Side-chain swaps in a nanobody against Rhizobium etli NrdI

The target was protein NrdI from Rhizobium etli: MGLIVYYSSRSENTHRFVARLGLRAARIPASGADAFHIREPFVLVVPTYSSGDGKGAVPKQVIRCLNDAENRKHIRGVIAAGNSNFGETYGLAGDVISRKCQVPYLYRFELMGTEEDVANVKHGMERFWTREQL

The starting nanobody, numbered sequentially along its chain, was: EVQLVESGGGVVQPGGSLRLSCAASGFTFSIYPMYWYRQAAGIERELIASITSDGGTKYVDSVKGRFTISRDNSENTMYLQMNSLRAEDTGLYYCARNIFLFQPHPEKYLYWGQGTLVTVSS

The predicted pose of the binder on its target:
Amino acid sequence: MGLIVYYSSRSENTHRFVARLGLRAARIPASGADAFHIREPFVLVVPTYSSGDGKGAVPKQVIRCLNDAENRKHIRGVIAAGNSNFGETYGLAGDVISRKCQVPYLYRFELMGTEEDVANVKHGMERFWTREQL
Amino acid sequence: EVQLVESGGGVVQPGGSLRLSCAASGFTFSIYPMYWYRQAAGIERELIASITSDGGTKYVDSVKGRFTISRDNSENTMYLQMNSLRAEDTGLYYCARNIFLFQPHPEKYLYWGQGTLVTVSS
Repeated sequence: MGLIVYYSSRSENTHRFVARLGLRAARIPASGADAFHIREPFVLVVPTYSSGDGKGAVPKQVIRCLNDAENRKHIRGVIAAGNSNFGETYGLAGDVISRKCQVPYLYRFELMGTEEDVANVKHGMERFWTREQL
Repeated sequence: EVQLVESGGGVVQPGGSLRLSCAASGFTFSIYPMYWYRQAAGIERELIASITSDGGTKYVDSVKGRFTISRDNSENTMYLQMNSLRAEDTGLYYCARNIFLFQPHPEKYLYWGQGTLVTVSS
């Protein structure tokens, strides 16, 4: 049984996607004043930010969370939300985190995701956690 | 970075055998399904065999019973044992990996190796 850890902006698109999965989840606080500790294996769901040049693709709240080595040691994979209108930067946060944390980029979806995206991620998560518990 | 390097191609007579290898690096090999594709001259690449992370295999009809895909997760290597080779098996053989692990269809968004040439001729 695995944990989803996610961040969602004021648009709530990522939150709506995670809610539709119906899996156990914890939301990264928007404020850095709140302590946020993860003590078990998790998959990260993260929105991709873009300033038009691709810089700052990963939300700062996610960066802060993963800069804590005690949190980072538990990440097992990343799922990224994006906007296909960004072209090559679509889902870039997933690429960045996958590379830096040495975890698989599991899935990429647009905005709040389609019903097919939800089904694919549910299925993938079930198989993924079975392997990770071994 | 993800790297896939095929080897083991060569020239063989009809009825002969070859064993191809795909050395993988830059990712956690053991969790990904892996694929062999081949490309004959003037034809698009075709999927010929797949292997899941836990060793489940699938083959296209034209190679069933003659080819065996396998993997050694401790060596980060996938293999293709090709027996009873035919002239129609001539082509460039590629190993491939999904970019996104949960991708339901492998024909899109793949990392590819450089390929290894197999020639079956008299």

All structures and changes in binding below were computed, and none was checked by measurement.

The first mutant combined p.Phe100Trp and p.Phe102Met in the binder's CDR3, and its predicted binding was weaker than that of the start. Binder Phe100 had rested against target Tyr105, Tyr107 and Arg108. Binder Phe102 had made a backbone hydrogen bond with target Leu106 while packing against Leu106, Tyr107 and the helix residues Gly124, Met125 and Phe128. The mutant could not be placed reliably, so its contacts gave no explanation, and neither swap could be blamed alone. The start remained the running best.

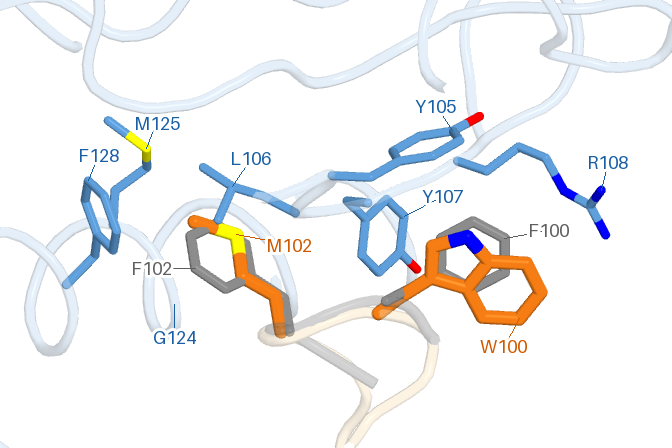
Binder swaps p.Phe100Trp and p.Phe102Met, with old side chains in gray, new ones in orange and target residues, including Tyr105, Tyr107 and Phe128, in blue. The close-ups each come from a single predicted structure, whose polar contacts are dashed; the discussion ignores those that don't recur across predictions.

Next came p.Ile99Lys and p.Gln103Gly, also in CDR3, and the modelled interface improved. Binder Ile99 had only grazed target Tyr105, whereas Lys99 packed against that ring and formed a salt bridge with target Asp95. Lysine has a long hydrocarbon stem and a charged tip, which plausibly suited this spot despite the nearby positive charge of target Arg108. Binder Gln103 had held no lasting contact, and Gly103 just brushed target Tyr107 and Asn120. The salt bridge was an attractive explanation, but glycine could also have eased the loop's conformation. Both swaps entered the running best.

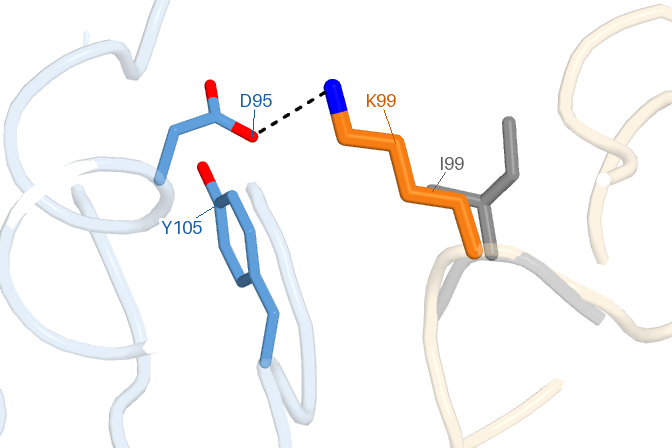
Binder swap p.Ile99Lys beside target Asp95 and Tyr105.

With p.Lys99Phe and p.Leu101Met in CDR3, predicted binding was far weaker. Binder Leu101 had paired its backbone with target Tyr105 and Leu106 and laid its side chain against Leu106 and Phe128. No trustworthy bound arrangement emerged for the mutant. Phenylalanine cannot replace lysine's salt bridge to target Asp95, and flexible methionine may have fitted less neatly than leucine, but these were inferences from chemistry alone. Neither swap was kept.

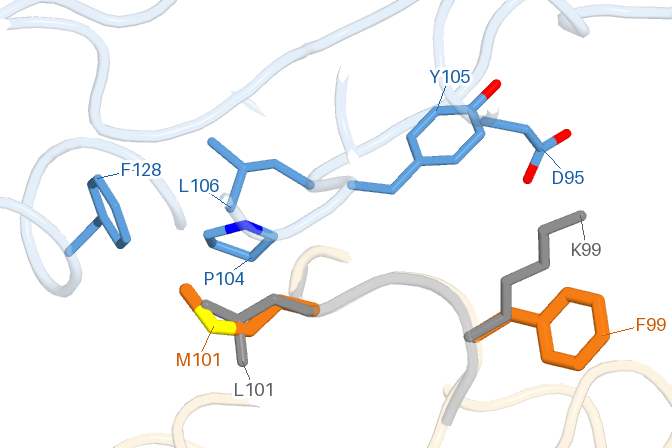
Binder swaps p.Lys99Phe and p.Leu101Met with target Asp95, Tyr105, Leu106 and Phe128.

The pairing of p.Phe100Tyr with p.Gly103Gln, which restored the original glutamine, was predicted to be harmful. Binder Tyr100 gained a hydrogen bond to target Arg108 and still packed against Tyr105 and Arg108, but it left Tyr107. Binder Gln103 again found no stable partner. Elsewhere, binder Leu101 picked up target Pro104, while binder Lys99 moved away from target Asp95, Tyr105 and Arg108. Losing the lysine's salt bridge and packing may have outweighed the gains, though either swap could have caused that. The running best was unchanged.

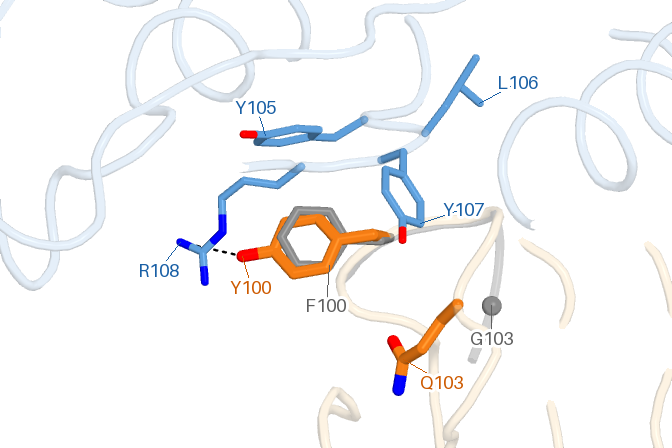
Binder swaps p.Phe100Tyr and p.Gly103Gln near target Tyr105, Tyr107 and Arg108.

A mutant carrying p.Ser53Gln in CDR2 and p.Pro104Val in CDR3 left predicted binding about the same. Binder Ser53 had hydrogen-bonded to target Arg131, and Gln53 leaned against that arginine instead. Binder Pro104 had packed against target Asn120, which Val104 touched only lightly. Either these differences mattered little or they offset each other, and the pair was not carried forward.

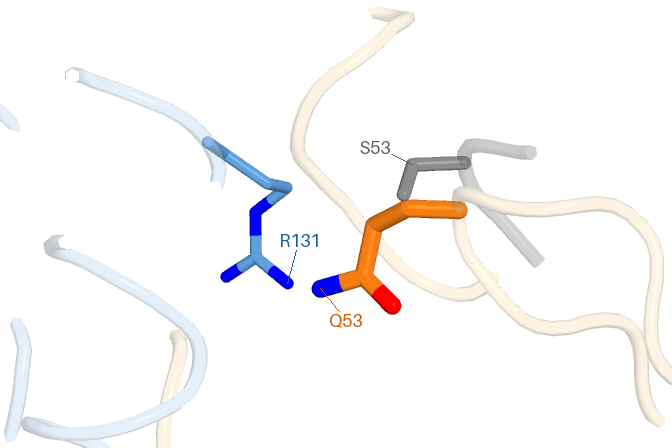
Binder swap p.Ser53Gln next to target Arg131.

Together, p.Ile31Leu in CDR1 and p.Phe100Trp in CDR3 were predicted to be harmless, with no clear gain. The binder shifted on the target. Its Ile31 had contacted target Pro104, and Leu31 spread across Gln102, Val103 and Pro104, while binder Trp100 kept the phenylalanine's partners. Binder Tyr32 gained hydrogen bonds to target Ser98 and the backbone of Tyr105, and binder Leu101 reached target Pro104. However, binder Lys99 lost its contacts, including the salt bridge. The shift seemed to trade one set of interactions for another of similar worth, and the running best stood.

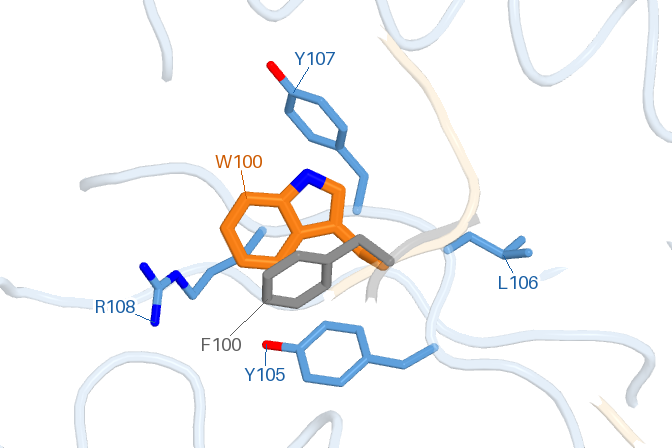
Binder swap p.Phe100Trp, from the mutant also carrying p.Ile31Leu, with target Tyr105 through Arg108.

When p.Phe100Trp was made alone, the modelled interface deteriorated. Binder Trp100 still lay against target Tyr105, Tyr107 and Arg108, and the only other difference was that binder Lys99 no longer sat near the like charge of target Arg108. Those contacts did not explain the result, although the larger ring may have fitted less comfortably. Comparison with the previous mutant suggested that p.Ile31Leu had compensated for the tryptophan there. Phe100 stayed in the binder.

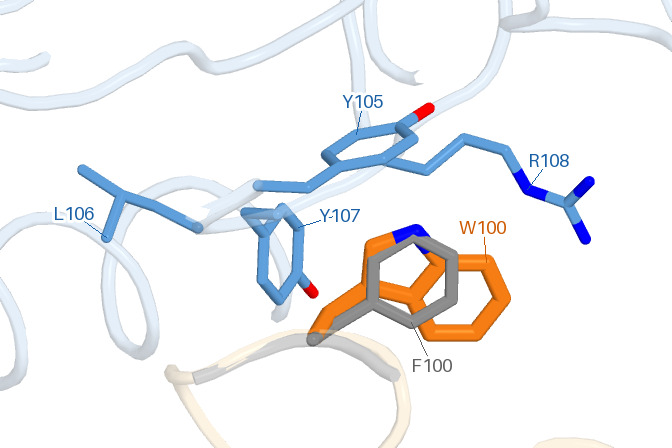
Binder swap p.Phe100Trp on its own, with target Tyr105, Leu106, Tyr107 and Arg108.

The swaps p.Tyr32Trp in CDR1 and p.Ser53Asp in CDR2 made predicted binding stronger. Binder Tyr32 had skimmed target Pro104 and Tyr105, whereas Trp32 settled against Pro104, as broad aromatic rings often do with proline. Binder Asp53 replaced serine's hydrogen bond to target Arg131 with salt bridges to Arg127 and Arg131. These arginines lie about one helical turn apart, so a carboxylate can reach both. The swaps were not tested separately, and both joined the running best.

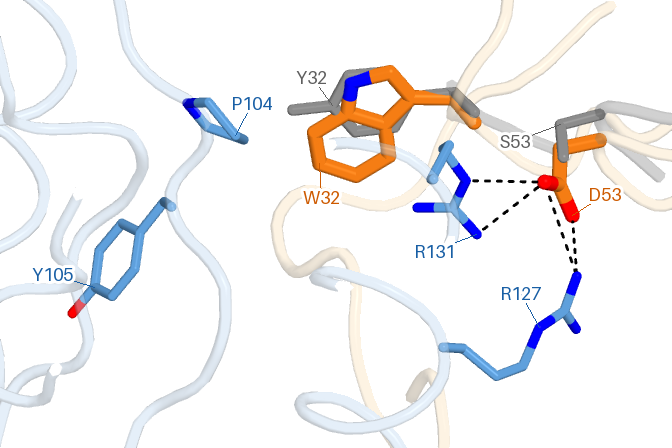
Binder swaps p.Tyr32Trp and p.Ser53Asp with target Pro104, Tyr105, Arg127 and Arg131.

Back in CDR3, p.Phe100Tyr with p.Phe102Val gave weaker predicted binding. This time binder Tyr100 kept all the phenylalanine's packing partners and added a hydrogen bond to target Arg108, which was no longer close to binder Lys99. Binder Val102 preserved the backbone bond to target Leu106 and the packing on Leu106, Tyr107 and Gly124, but it lost Met125 and Phe128. Valine was probably too short to cover the helix face, although the tyrosine could have contributed to the decline. Both were dropped.

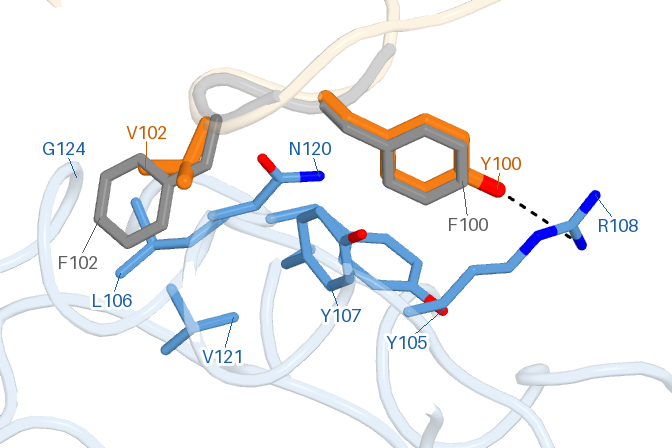
Binder swaps p.Phe100Tyr and p.Phe102Val among target Tyr105 through Arg108, Asn120, Val121 and Gly124.

Another CDR3 mutant, p.Phe100Glu with p.Tyr109Asp, was predicted to be harmful. Binder Glu100 still touched target Tyr105, Tyr107 and Arg108, adding a salt bridge to Arg108 and a hydrogen bond to its backbone. Binder Tyr109 had packed against and hydrogen-bonded to the same arginine, and Asp109 formed a salt bridge with it instead. Charged groups are costly to remove from water, and these may have competed for one arginine while giving up aromatic surface. The running best kept both rings.

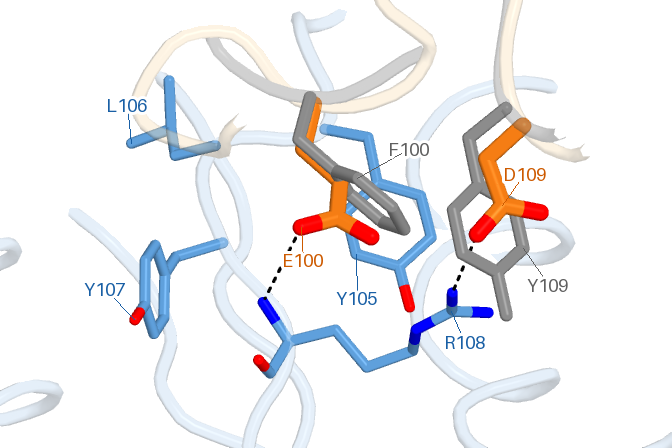
Binder swaps p.Phe100Glu and p.Tyr109Asp around target Tyr105, Tyr107 and Arg108.

With the single CDR3 swap p.Glu107Gly, the modelled interface improved. Neither Glu107 nor Gly107 of the binder made lasting contact with the target, and binder Tyr109 lost its hydrogen bond to target Arg108, so the contacts did not account for the gain. Glycine allows backbone angles that other residues resist, and it perhaps let the loop settle with less strain. This mutant became the running best.

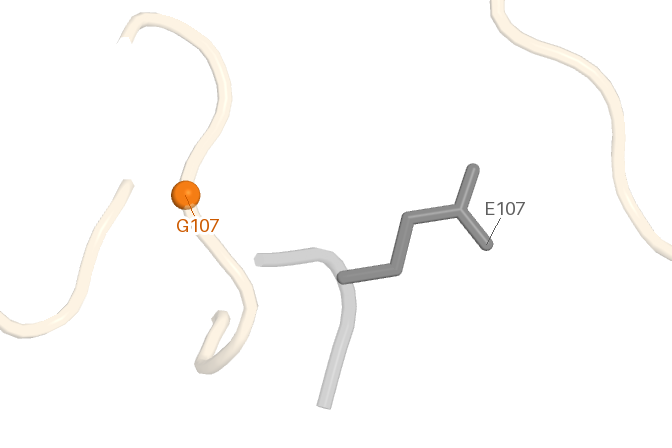
Binder swap p.Glu107Gly, with the earlier binder overlaid on the new pose and no target residue near enough to draw.

After p.Leu101Ile in CDR3, predicted binding was much weaker. Binder Ile101 retained the backbone hydrogen bond and packing with target Leu106, but it lost the backbone bond to Tyr105 and contacted target Pro104 in place of Phe128. Isoleucine is the same size as leucine but branches closer to the backbone, which probably disturbed both the backbone pairing and the reach toward the helix. Even a conservative swap can matter greatly in such a place. Leucine was retained.

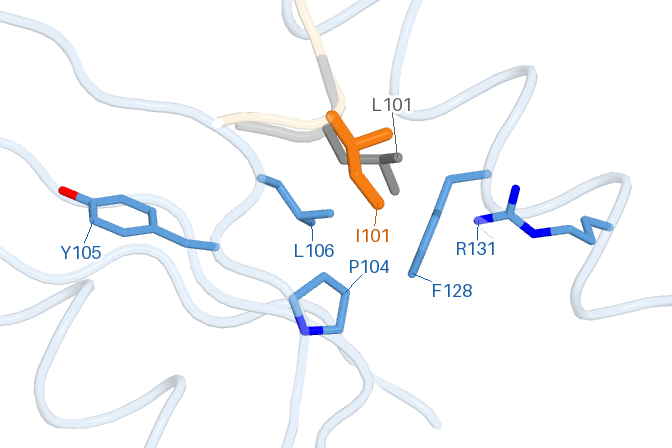
Binder swap p.Leu101Ile with target Pro104, Tyr105, Leu106 and Phe128.

In CDR1, p.Ile31Met was predicted to be harmless, leaving the design about level with the running best. Binder Ile31 by now rested against target Arg131. Met31 lay against target Phe128 instead, while binder Asp53 gained packing on the arginine. This looked like an even exchange, and the swap was not adopted.

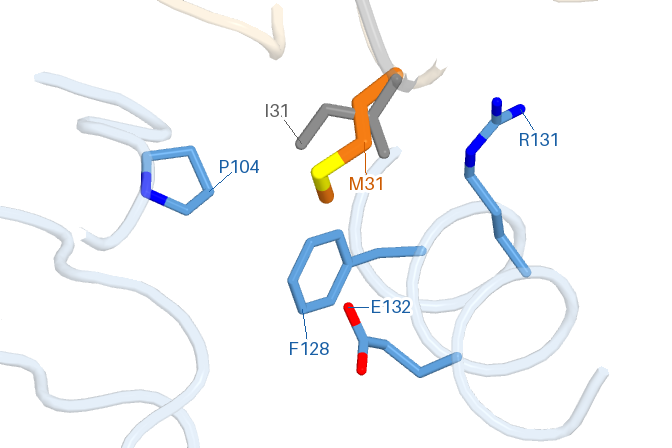
Binder swap p.Ile31Met near target Pro104, Phe128, Arg131 and Glu132.

At the same position, p.Ile31Asp made the modelled interface deteriorate. Binder Asp31 kept the packing against target Arg131 and added a backbone hydrogen bond to it, but formed no salt bridge. Since methionine had been tolerated, as had leucine in a paired swap, the position seemed to prefer a nonpolar side chain to a charge without a partner. Isoleucine stayed.

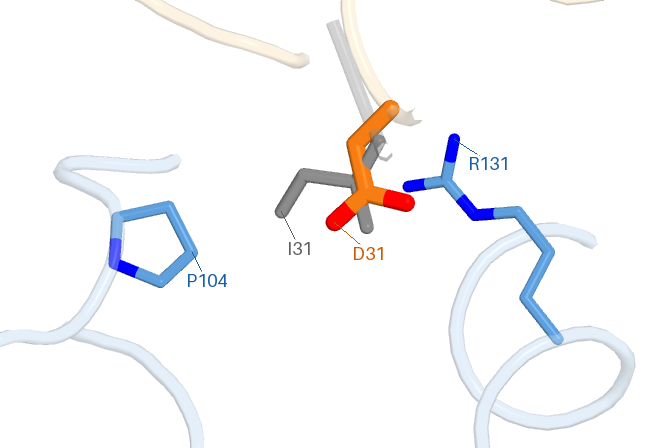
Binder swap p.Ile31Asp beside target Pro104 and Arg131.

Combining p.Asp53Lys in CDR2 with p.Phe102Tyr in CDR3 was predicted to be very harmful. Binder Lys53 lost the salt bridges to target Arg127 and Arg131 and scarcely reached Arg127, consistent with repulsion between positive charges. Binder Tyr102 kept its backbone bond to target Leu106 and packed against Leu106, Gly124 and Phe128, but lost Tyr107 and Met125, possibly because its hydroxyl suited that largely nonpolar site poorly. Binder Pro104 gained contact with target Tyr107. The damage could not be divided between the swaps, and neither was kept.

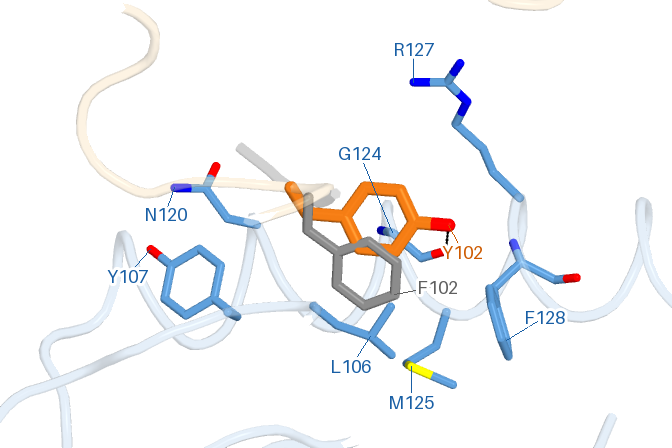
Binder swap p.Phe102Tyr with target Leu106, Tyr107, Gly124, Met125 and Phe128.

The best design overall carried p.Tyr32Trp, p.Ser53Asp, p.Ile99Lys, p.Gln103Gly and p.Glu107Gly. Its predicted binding was far stronger than that of the start, and its interface was modelled with moderate confidence. Its sequence was: EVQLVESGGGVVQPGGSLRLSCAASGFTFSIWPMYWYRQAAGIERELIASITDDGGTKYVDSVKGRFTISRDNSENTMYLQMNSLRAEDTGLYYCARNKFLFGPHPGKYLYWGQGTLVTVSS

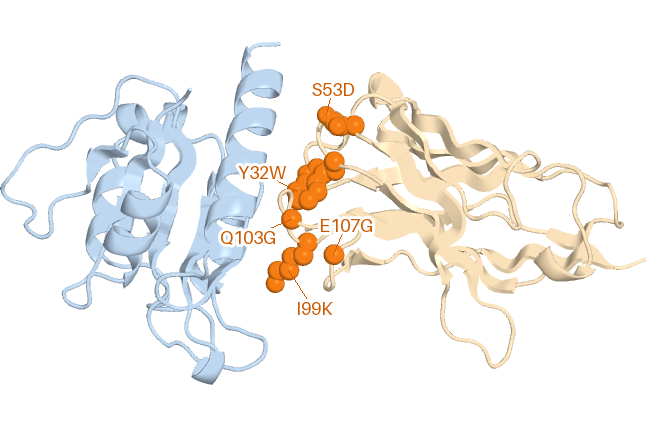
The whole final complex, with the target in pale blue, the binder in pale orange and side chains that differ from the start as orange spheres.

Against this target, the predictions favored a CDR3 that paired its backbone with target Tyr105 and Leu106 and covered the neighbouring strand and helix with closely fitting hydrophobic side chains. Binder Phe100, Leu101 and Phe102 carried that core, and no mutant altering them improved on the running best. Around it, the favored designs placed a lysine at binder position 99 opposite target Asp95 and an aspartate at binder position 53 opposite target Arg127 and Arg131. They also had a nonpolar residue at binder position 31, tryptophan at 32 and glycines at 103 and 107, although of the retained swaps only p.Glu107Gly was tested alone.

The predictions argued most directly against binder Ile101, Asp31 and, on its own, Trp100. Paired swaps also cautioned against a smaller or more polar residue at binder position 102, a positive charge at 53, and trading the aromatic rings at 100 and 109 for acids, even when that added salt bridges.